# Substitutions in a minibinder against the kinase RsbW

The starting design is a 93-residue helical minibinder, modelled against the serine/threonine-protein kinase RsbW from Rhodobacterales. All structures and binding outcomes here are computed, and none has been measured.

Target sequence: MPIVLEMQPSLDRIDPLVLSLKKEFENLLSEEKLGSMEIALAEALANAVTHGTSAGQSEPIRVTASDSAAGVTVEIVDAGKQVPRELYENVAALEDVDPLAENGRGLPLIRFLTDDLVFEHRDGQNRLQLLFARDPSA

Starting design: SRYLAEAERLLAEAEKSKDPKEQERLLKEGAEALRELTKEPPFADNAELRKLALYFAIMLPVLAKKPDGKNYNPLIELFIRTVEAAQEVARQN

Here is the predicted structure of the unmutated complex.
Amino acid sequence: MPIVLEMQPSLDRIDPLVLSLKKEFENLLSEEKLGSMEIALAEALANAVTHGTSAGQSEPIRVTASDSAAGVTVEIVDAGKQVPRELYENVAALEDVDPLAENGRGLPLIRFLTDDLVFEHRDGQNRLQLLFARDPSA
Amino acid sequence: SRYLAEAERLLAEAEKSKDPKEQERLLKEGAEALRELTKEPPFADNAELRKLALYFAIMLPVLAKKPDGKNYNPLIELFIRTVEAAQEVARQN
């Protein structure tokens, strides 16, 4: 059953939303995957806030989460500035990122921490889907 | 907490080691200790501290796969800042 959440495009709204999702799926995902989800979603939601700020938009960011046999899928939708698709296709390997860099860490982290990533811009919206796979023995 | 002391000791040993496989093992064990630390106050109750510790736990094994003598000191400095932030939060509570 999908969960639909909306948040104002503000950085201080990220952690409460992420924590609610962690609680919802705490019995489906390992503790390691829940940690990965927390970091990946925090980075992705920060990007979504930036997309709205850059475009002068204040429309809510929509987050849709659902579970399946594959795991947990989270979709983040913002109505902000269009993001070029190639940014998600040409992501640096996390091992090549300066761990202390102020910039350029977010997409490598998101890609590394998720088991699948699909991005598209459609209908005036940036849409990012992230998969966090469940324990295959379950 | 014992996980903080364990992580600090393991990271210091990894910095001094000249064997890349031993460095990788020590860094992975340090990362595991950091993950356990995130389950304890103040990390468990403070999202910023927890995320910082998780980031460090994620990056240590990733960078350990680069055995060519990469400098781990920036990672140790990040860990120390995580400890300092946790202590500051504890004093405010």
């Amino acid at each position: 059953m999908p969960i639909v959440l909306e948040m104002q495009p503000s950085l201080d709204r990220i952690d409460p939303l992420v924590l609610s999702l962690k609680k919802e799926f705490e019995n489906l995902l390992s503790e390691e995957k829940l940690g990965s989800m927390e970091i990946a979603l925090a980075e992705a939601l920060a990007n979504a806030v930036t997309h709205g700020t850059s475009a002068g938009q204040s429309e809510p960011i929509r987050v849709t989460a659902s579970d399946s046999a594959a795991g947990v899928t989270v979709e983040i939708v913002d109505a902000g500035k269009q993001v070029p698709r190639e940014l998600y296709e040409n992501v640096a390997a996390l091992e090549d990122v300066d761990p202390l860099a102020e910039n350029g860490r977010g997409l490598p982290l998101i890609r590394f921490l998720t088991d699948d990533l699909v991005f598209e811009h459609r209908d005036g919206q940036n849409r990012l889907q992230l998969l966090f796979a469940r324990d295959p023995s379950a | 907490s014992r996980y903080l002391a364990e992580a600090e000791r393991l990271l210091a040993e990894a910095e001094k080691s000249k064997d890349p496989k031993e460095q990788e093992r020590l860094l992975k064990e340090g990362a595991e200790a950091l993950r356990e630390l995130t389950k304890e106050p103040p990390f468990a109750d403070n999202a910023e501290l927890r995320k910082l510790a998780l980031y460090f736990a994620i990056m240590l094994p990733v960078l350990a796969k680069k055995p060519d003598g990469k400098n781990y000191n920036p990672l140790i400095e990040l860990f120390i800042r995580t400890v300092e932030a946790a202590q500051e939060v504890a004093r405010q509570n």

The binder lays its third helix across the target. Binder L54 rests on target G35 and I39, and binder I58 on target F112 and L113, while binder Y55 hydrogen-bonds to target R105 and the backbone of target P99. From helix 4, binder P74 and L75 meet the target loop carrying P99 and L100. Salt bridges join binder K39, R50 and K51 to target E31, E38 and D15, respectively.

Each variant makes substitutions in the running best, initially this design, and is compared with it.

## D45Q + I80R

Problem: Where does D45Q + I80R stand relative to the running best in predicted binding?

Solution: Ahead, and both substitutions are carried forward. Neither loop position 45 nor position 80 in helix 4 touches the target steadily, before or after. Elsewhere, binder R50 takes over the salt bridge to target D15 from binder K51, and like-charge pairings disappear between binder E48 and target D15 and between binder R50 and target K22. The benefit may be indirect, and neither substitution can be credited alone.

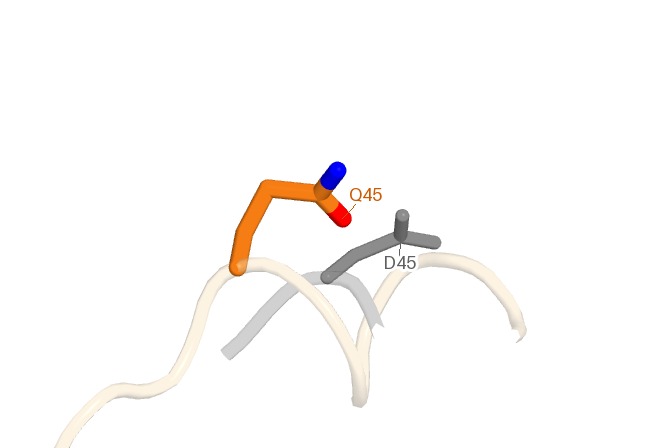
D45Q, with the old side chain gray and the new one orange; target residues, blue in other close-ups, are too distant to be drawn. Each close-up shows one of several predicted models, with close polar atoms joined by dashes; the description keeps to bonds found in a majority of the models.

## M59Q

Problem: How should M59Q be ranked against the running best in modelled binding?

Solution: Far below it. In helix 3, binder M59 lies against target L94 and P99, whereas glutamine keeps only the contact with P99. A polar amide probably suits this nonpolar patch less well than methionine does.

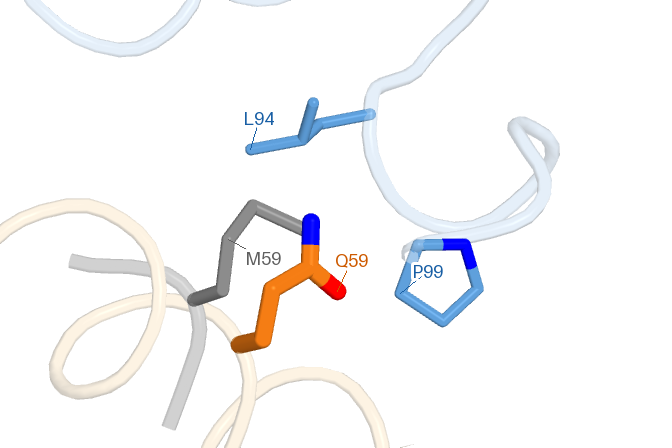
M59Q beside target L94 and P99.

## L54N

Problem: Is L54N predicted to make a better or a worse binder?

Solution: A much worse one. Binder L54, in helix 3, sits against target G35 and E38. Asparagine instead hydrogen-bonds to target E38 and touches target I39. Glycine leaves room on a helix surface for a partner's side chain, and the new bond apparently cannot make up for the leucine that fills this space.

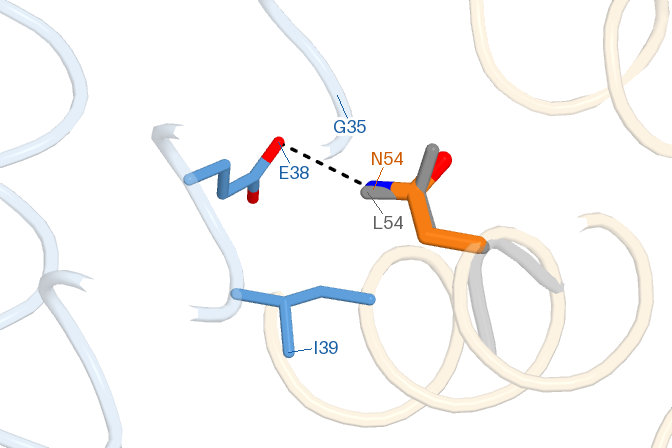
L54N with target G35, E38 and I39.

## L54A + L63I

Problem: What is the computed effect of L54A + L63I on binding?

Solution: Unfavourable: binding is predicted to suffer. Both positions lie in helix 3. Alanine at 54 touches target I39 but gives up target G35 and E38, while isoleucine at 63 meets target P99 as leucine does. The smaller side chain at 54 is the likelier cause, though the pair does not isolate it.

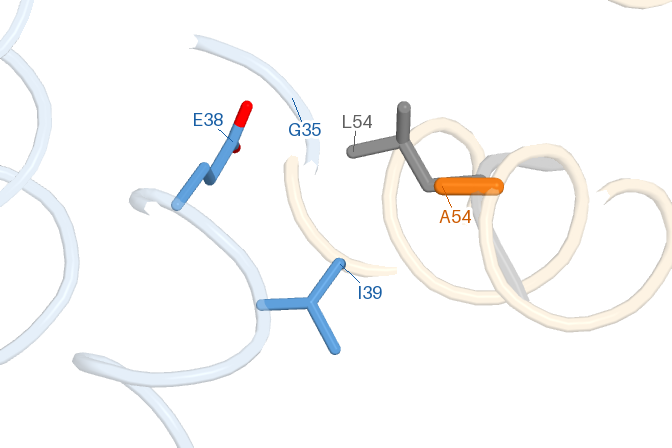
L54A with target G35, E38 and I39.

## I58Y + R81M

Problem: How would binding shift if the binder took on I58Y + R81M?

Solution: It is expected to weaken greatly. In the running best, I58 of helix 3 nestles among target I39, F112 and L113, and R81 of helix 4 touches target L100. The variant cannot be placed reliably on the target, so its contacts are unknown. Tyrosine may be too large for the hydrophobic site, but R81M could also contribute.

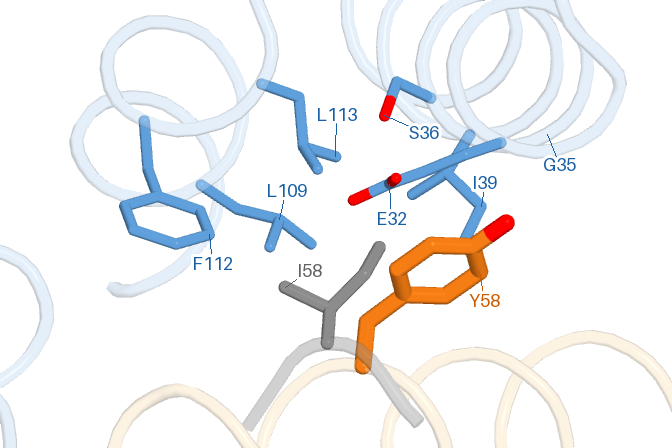
I58Y with target residues including I39, L109, F112 and L113.

## Y55F

Problem: True or false: compared with the running best, Y55F changes predicted binding very little.

Solution: False; predicted binding deteriorates. Phenylalanine at this helix 3 position still lies against target P99, R105 and L109, but loses target I39. Lacking a hydroxyl, it also forfeits the hydrogen bonds to target R105 and the P99 backbone, which probably explains the decline.

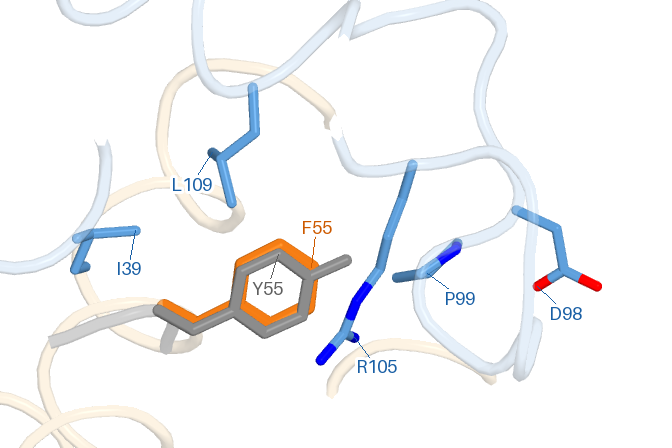
Y55F with target I39, D98, P99, R105 and L109.

## P74V

Problem: Where does P74V stand against the running best in modelled binding?

Solution: Ahead, so V74 joins the running best. In helix 4, proline only grazes target P99 and L100, while valine settles against both. Binder L78 also gains contact with target L100, although binder M59 loses target P99 and binder V62 loses target L94. A branched nonpolar side chain seems to fit this hydrophobic loop more closely.

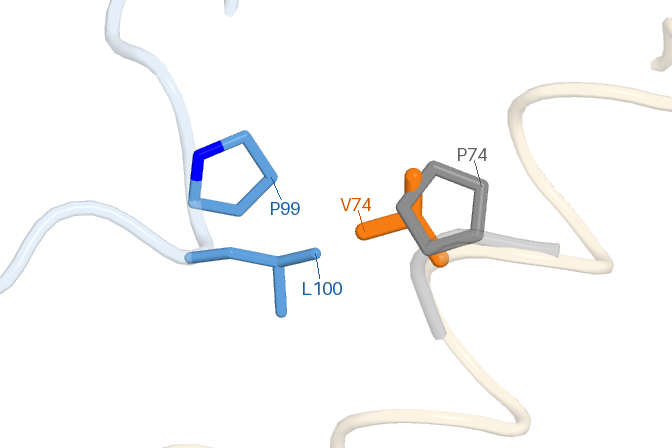
P74V beside target P99 and L100.

## R35S + R50Q

Problem: How should R35S + R50Q be ranked against the running best in predicted binding?

Solution: Far below it. Binder R35, in helix 2, forms a salt bridge with target E31. Binder R50, in helix 3, pairs with target D15 and E38 and leans on target L19. With both replaced, no dependable arrangement of the complex emerges. Losing positive charge opposite these acidic residues is a plausible cause, but each arginine's share is unresolved.

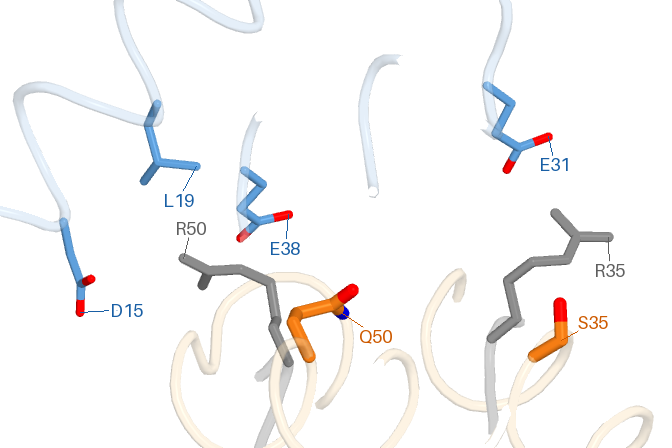
R35S + R50Q with target D15, L19, E31 and E38.

## R81V

Problem: Is R81V expected to make a better or a worse binder?

Solution: A worse one. From helix 4, binder R81 reaches target L100, whereas valine makes no lasting contact. Binder Y55 also loses its hydrogen bond to target R105. Arginine's long side chain probably spans a gap that valine cannot.

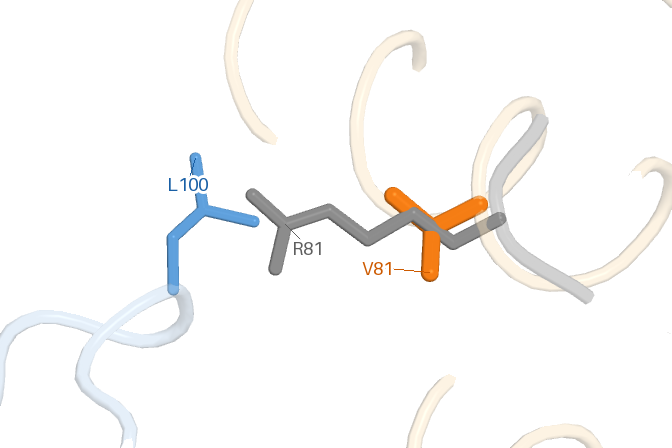
R81V with target L100.

## V62Y + L63W

Problem: How would you characterise the effect of V62Y + L63W on binding?

Solution: Strongly unfavourable in the prediction. In helix 3, tyrosine at 62 keeps valine's contacts with target E95 and F112, adding target L94 and a hydrogen bond to the E95 backbone. Tryptophan at 63 touches target P99, as leucine does. These contacts do not explain the result, though the large rings may be hard to accommodate together.

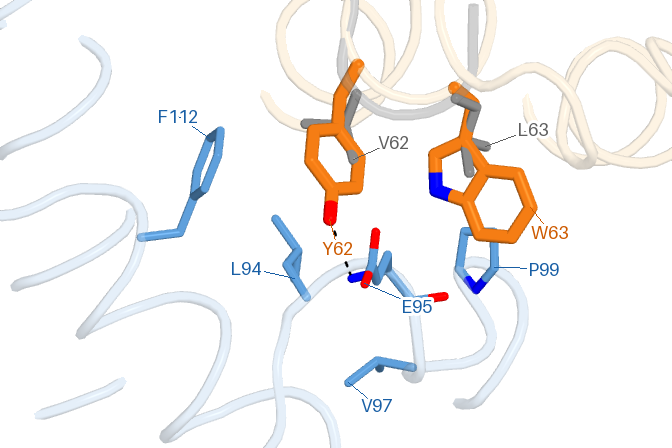
V62Y + L63W with target L94, E95, V97, P99 and F112.

## K39N

Problem: How would binding shift with K39N?

Solution: It is predicted to weaken sharply. Binder K39, in helix 2, forms a salt bridge with target E31, which the shorter, neutral asparagine hardly reaches. Binder R35 also stops packing against that glutamate. This part of the target appears to need a long, positively charged partner.

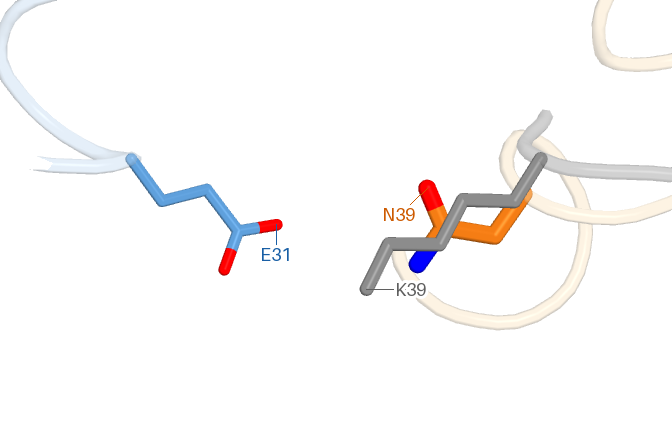
K39N with target E31.

## V74P + L75Y

Problem: True or false: V74P + L75Y leaves computed binding almost unchanged.

Solution: False; computed binding deteriorates greatly. In helix 4, proline at 74 still meets target P99 and L100. Tyrosine at 75 reaches target P99, where leucine has no steady contact, while binder L63 loses its hold on P99. Undoing the favourable P74V probably costs something, and tyrosine may displace binder L63, but the effects are not separated.

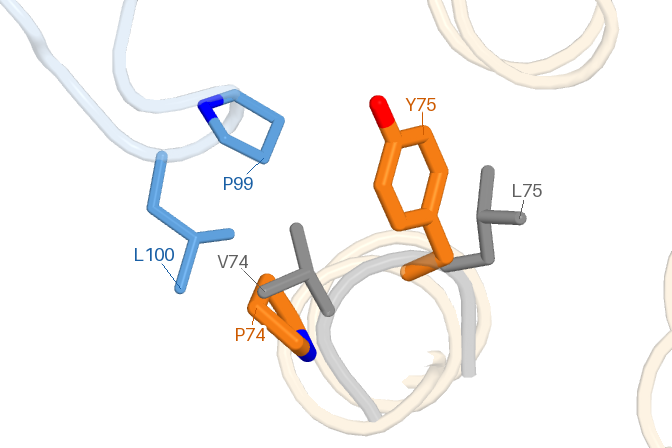
V74P + L75Y beside target P99 and L100.

## L54Q

Problem: Where does L54Q stand relative to the running best in predicted binding?

Solution: Far behind. Glutamine stays against target G35 but trades leucine's contact with target E38 for one with target I39. As with asparagine, a polar amide seems a poor replacement for a hydrophobic side chain pressed against this target helix.

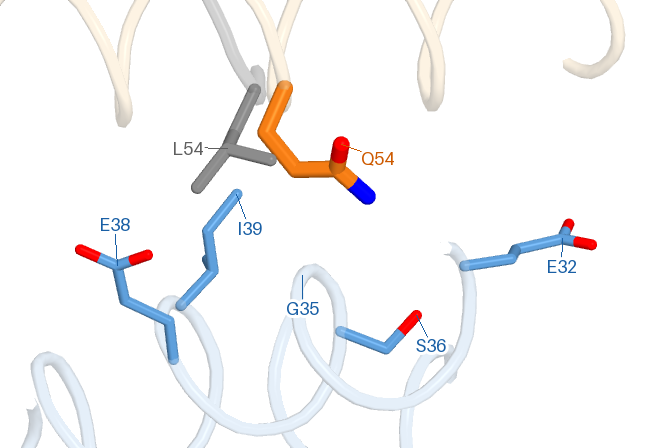
L54Q with target E32, G35, S36, E38 and I39.

## K51Y

Problem: How should K51Y be ranked against the running best in modelled binding?

Solution: Above it, and Y51 is carried forward. Lysine at this helix 3 position touches target I39 and forms a salt bridge with target E43. Tyrosine rests on both and hydrogen-bonds to E43. Its ring probably offers broader packing while its hydroxyl keeps the glutamate partnered, even though binder R50 now sits near the like-charged target K22.

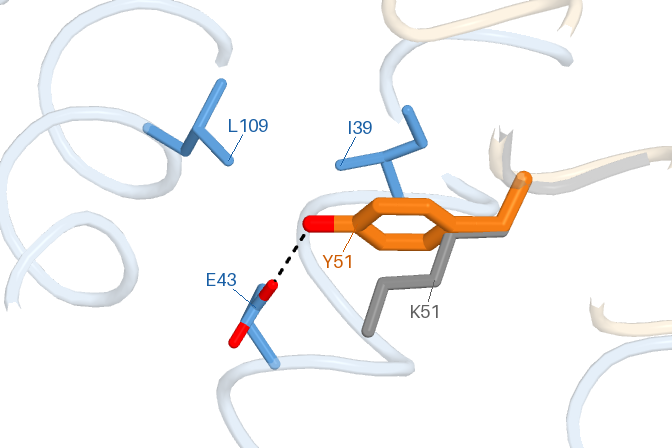
K51Y with target I39, E43 and L109.

## L54P + L78H

Problem: Is L54P + L78H predicted to give a better or a worse binder?

Solution: A far worse one. In the running best, L54 covers target G35, E38 and I39, and binder L78, in helix 4, meets target L100. The variant's placement is too uncertain to assign contacts. Proline may distort helix 3, and histidine is more polar than leucine, so either could be responsible.

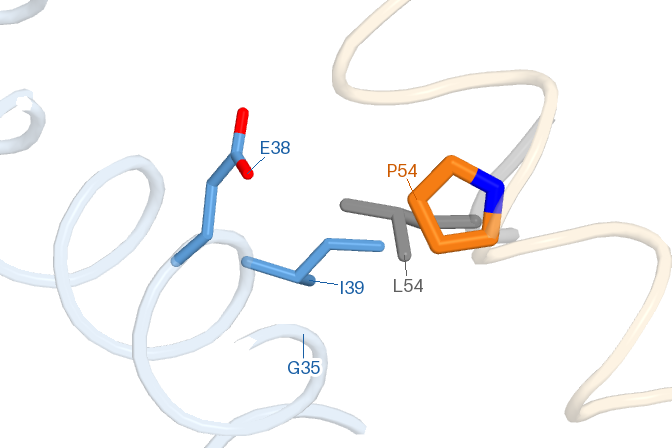
L54P laid onto the earlier design's pose, with target G35, E38 and I39.

## Y55H

Problem: What is the computed effect of Y55H on binding?

Solution: Highly unfavourable. Binder Y55 lies against target P99, R105 and L109 and hydrogen-bonds to R105 and the P99 backbone. With histidine, no trustworthy model of the complex results. Its smaller, more polar ring probably supplies neither tyrosine's reach nor the packing that phenylalanine retains.

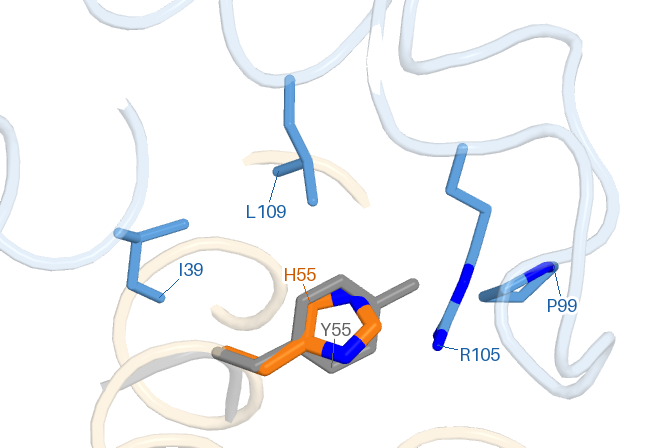
Y55H laid onto the earlier design's pose, with target I39, P99, R105 and L109.

## L54Q + P61K

Problem: How would binding shift if the binder took on L54Q + P61K?

Solution: It is expected to weaken. Glutamine at 54 keeps target I39 but loses target G35 and E38. Further along helix 3, lysine replaces a proline with no steady contact and forms a salt bridge with target E32. The decline is milder than for L54Q alone, which may reflect that bridge, but the running best also differs between the comparisons.

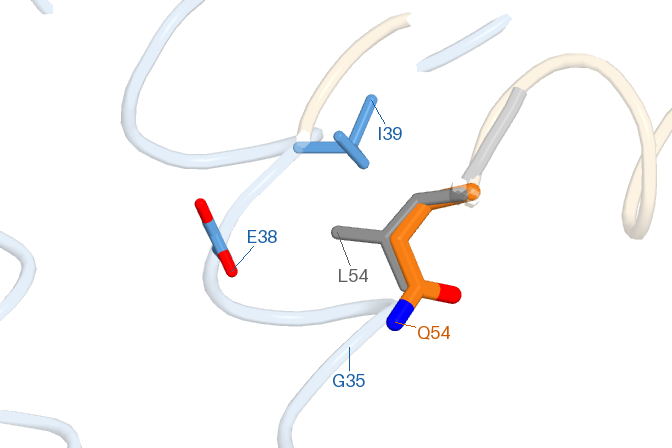
L54Q with target G35, E38 and I39.

## The overall best design

The best design carries D45Q + K51Y + P74V + I80R. Its predicted binding is far better than the starting design's, and its interface is modelled with confidence.

Final sequence: SRYLAEAERLLAEAEKSKDPKEQERLLKEGAEALRELTKEPPFAQNAELRYLALYFAIMLPVLAKKPDGKNYNVLIELFRRTVEAAQEVARQN

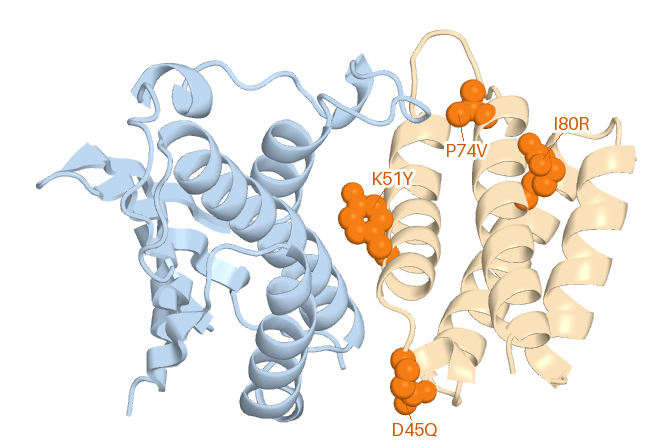
The final complex, with the target pale blue, the binder pale orange and the side chains that differ from the start as orange spheres.

## What this target wants from a binder

The predictions favour a hydrophobic face on helix 3: leucine at 54 over target G35, methionine at 59 against target L94 and, on the weaker evidence of paired substitutions, aliphatic side chains at 58, 62 and 63. Tyrosines at 51 and 55 combine packing with hydrogen bonds, the first to target E43 and the second to target R105 and the P99 backbone.

Around this face, they favour long, positive side chains opposite the target's acidic residues, most clearly binder K39, with R35 and R50 supported as a pair. On helix 4, binder V74 and L78 cover the target's P99–L100 loop, and arginine is preferred to valine at 81.

The predictions argue against polar or small residues at 54, glutamine at 59, losing the hydroxyl at 55 and removing the charge at 39. Large aromatics at 58, 62, 63 or 75 and proline at 54 also look risky, although each appears only alongside another substitution.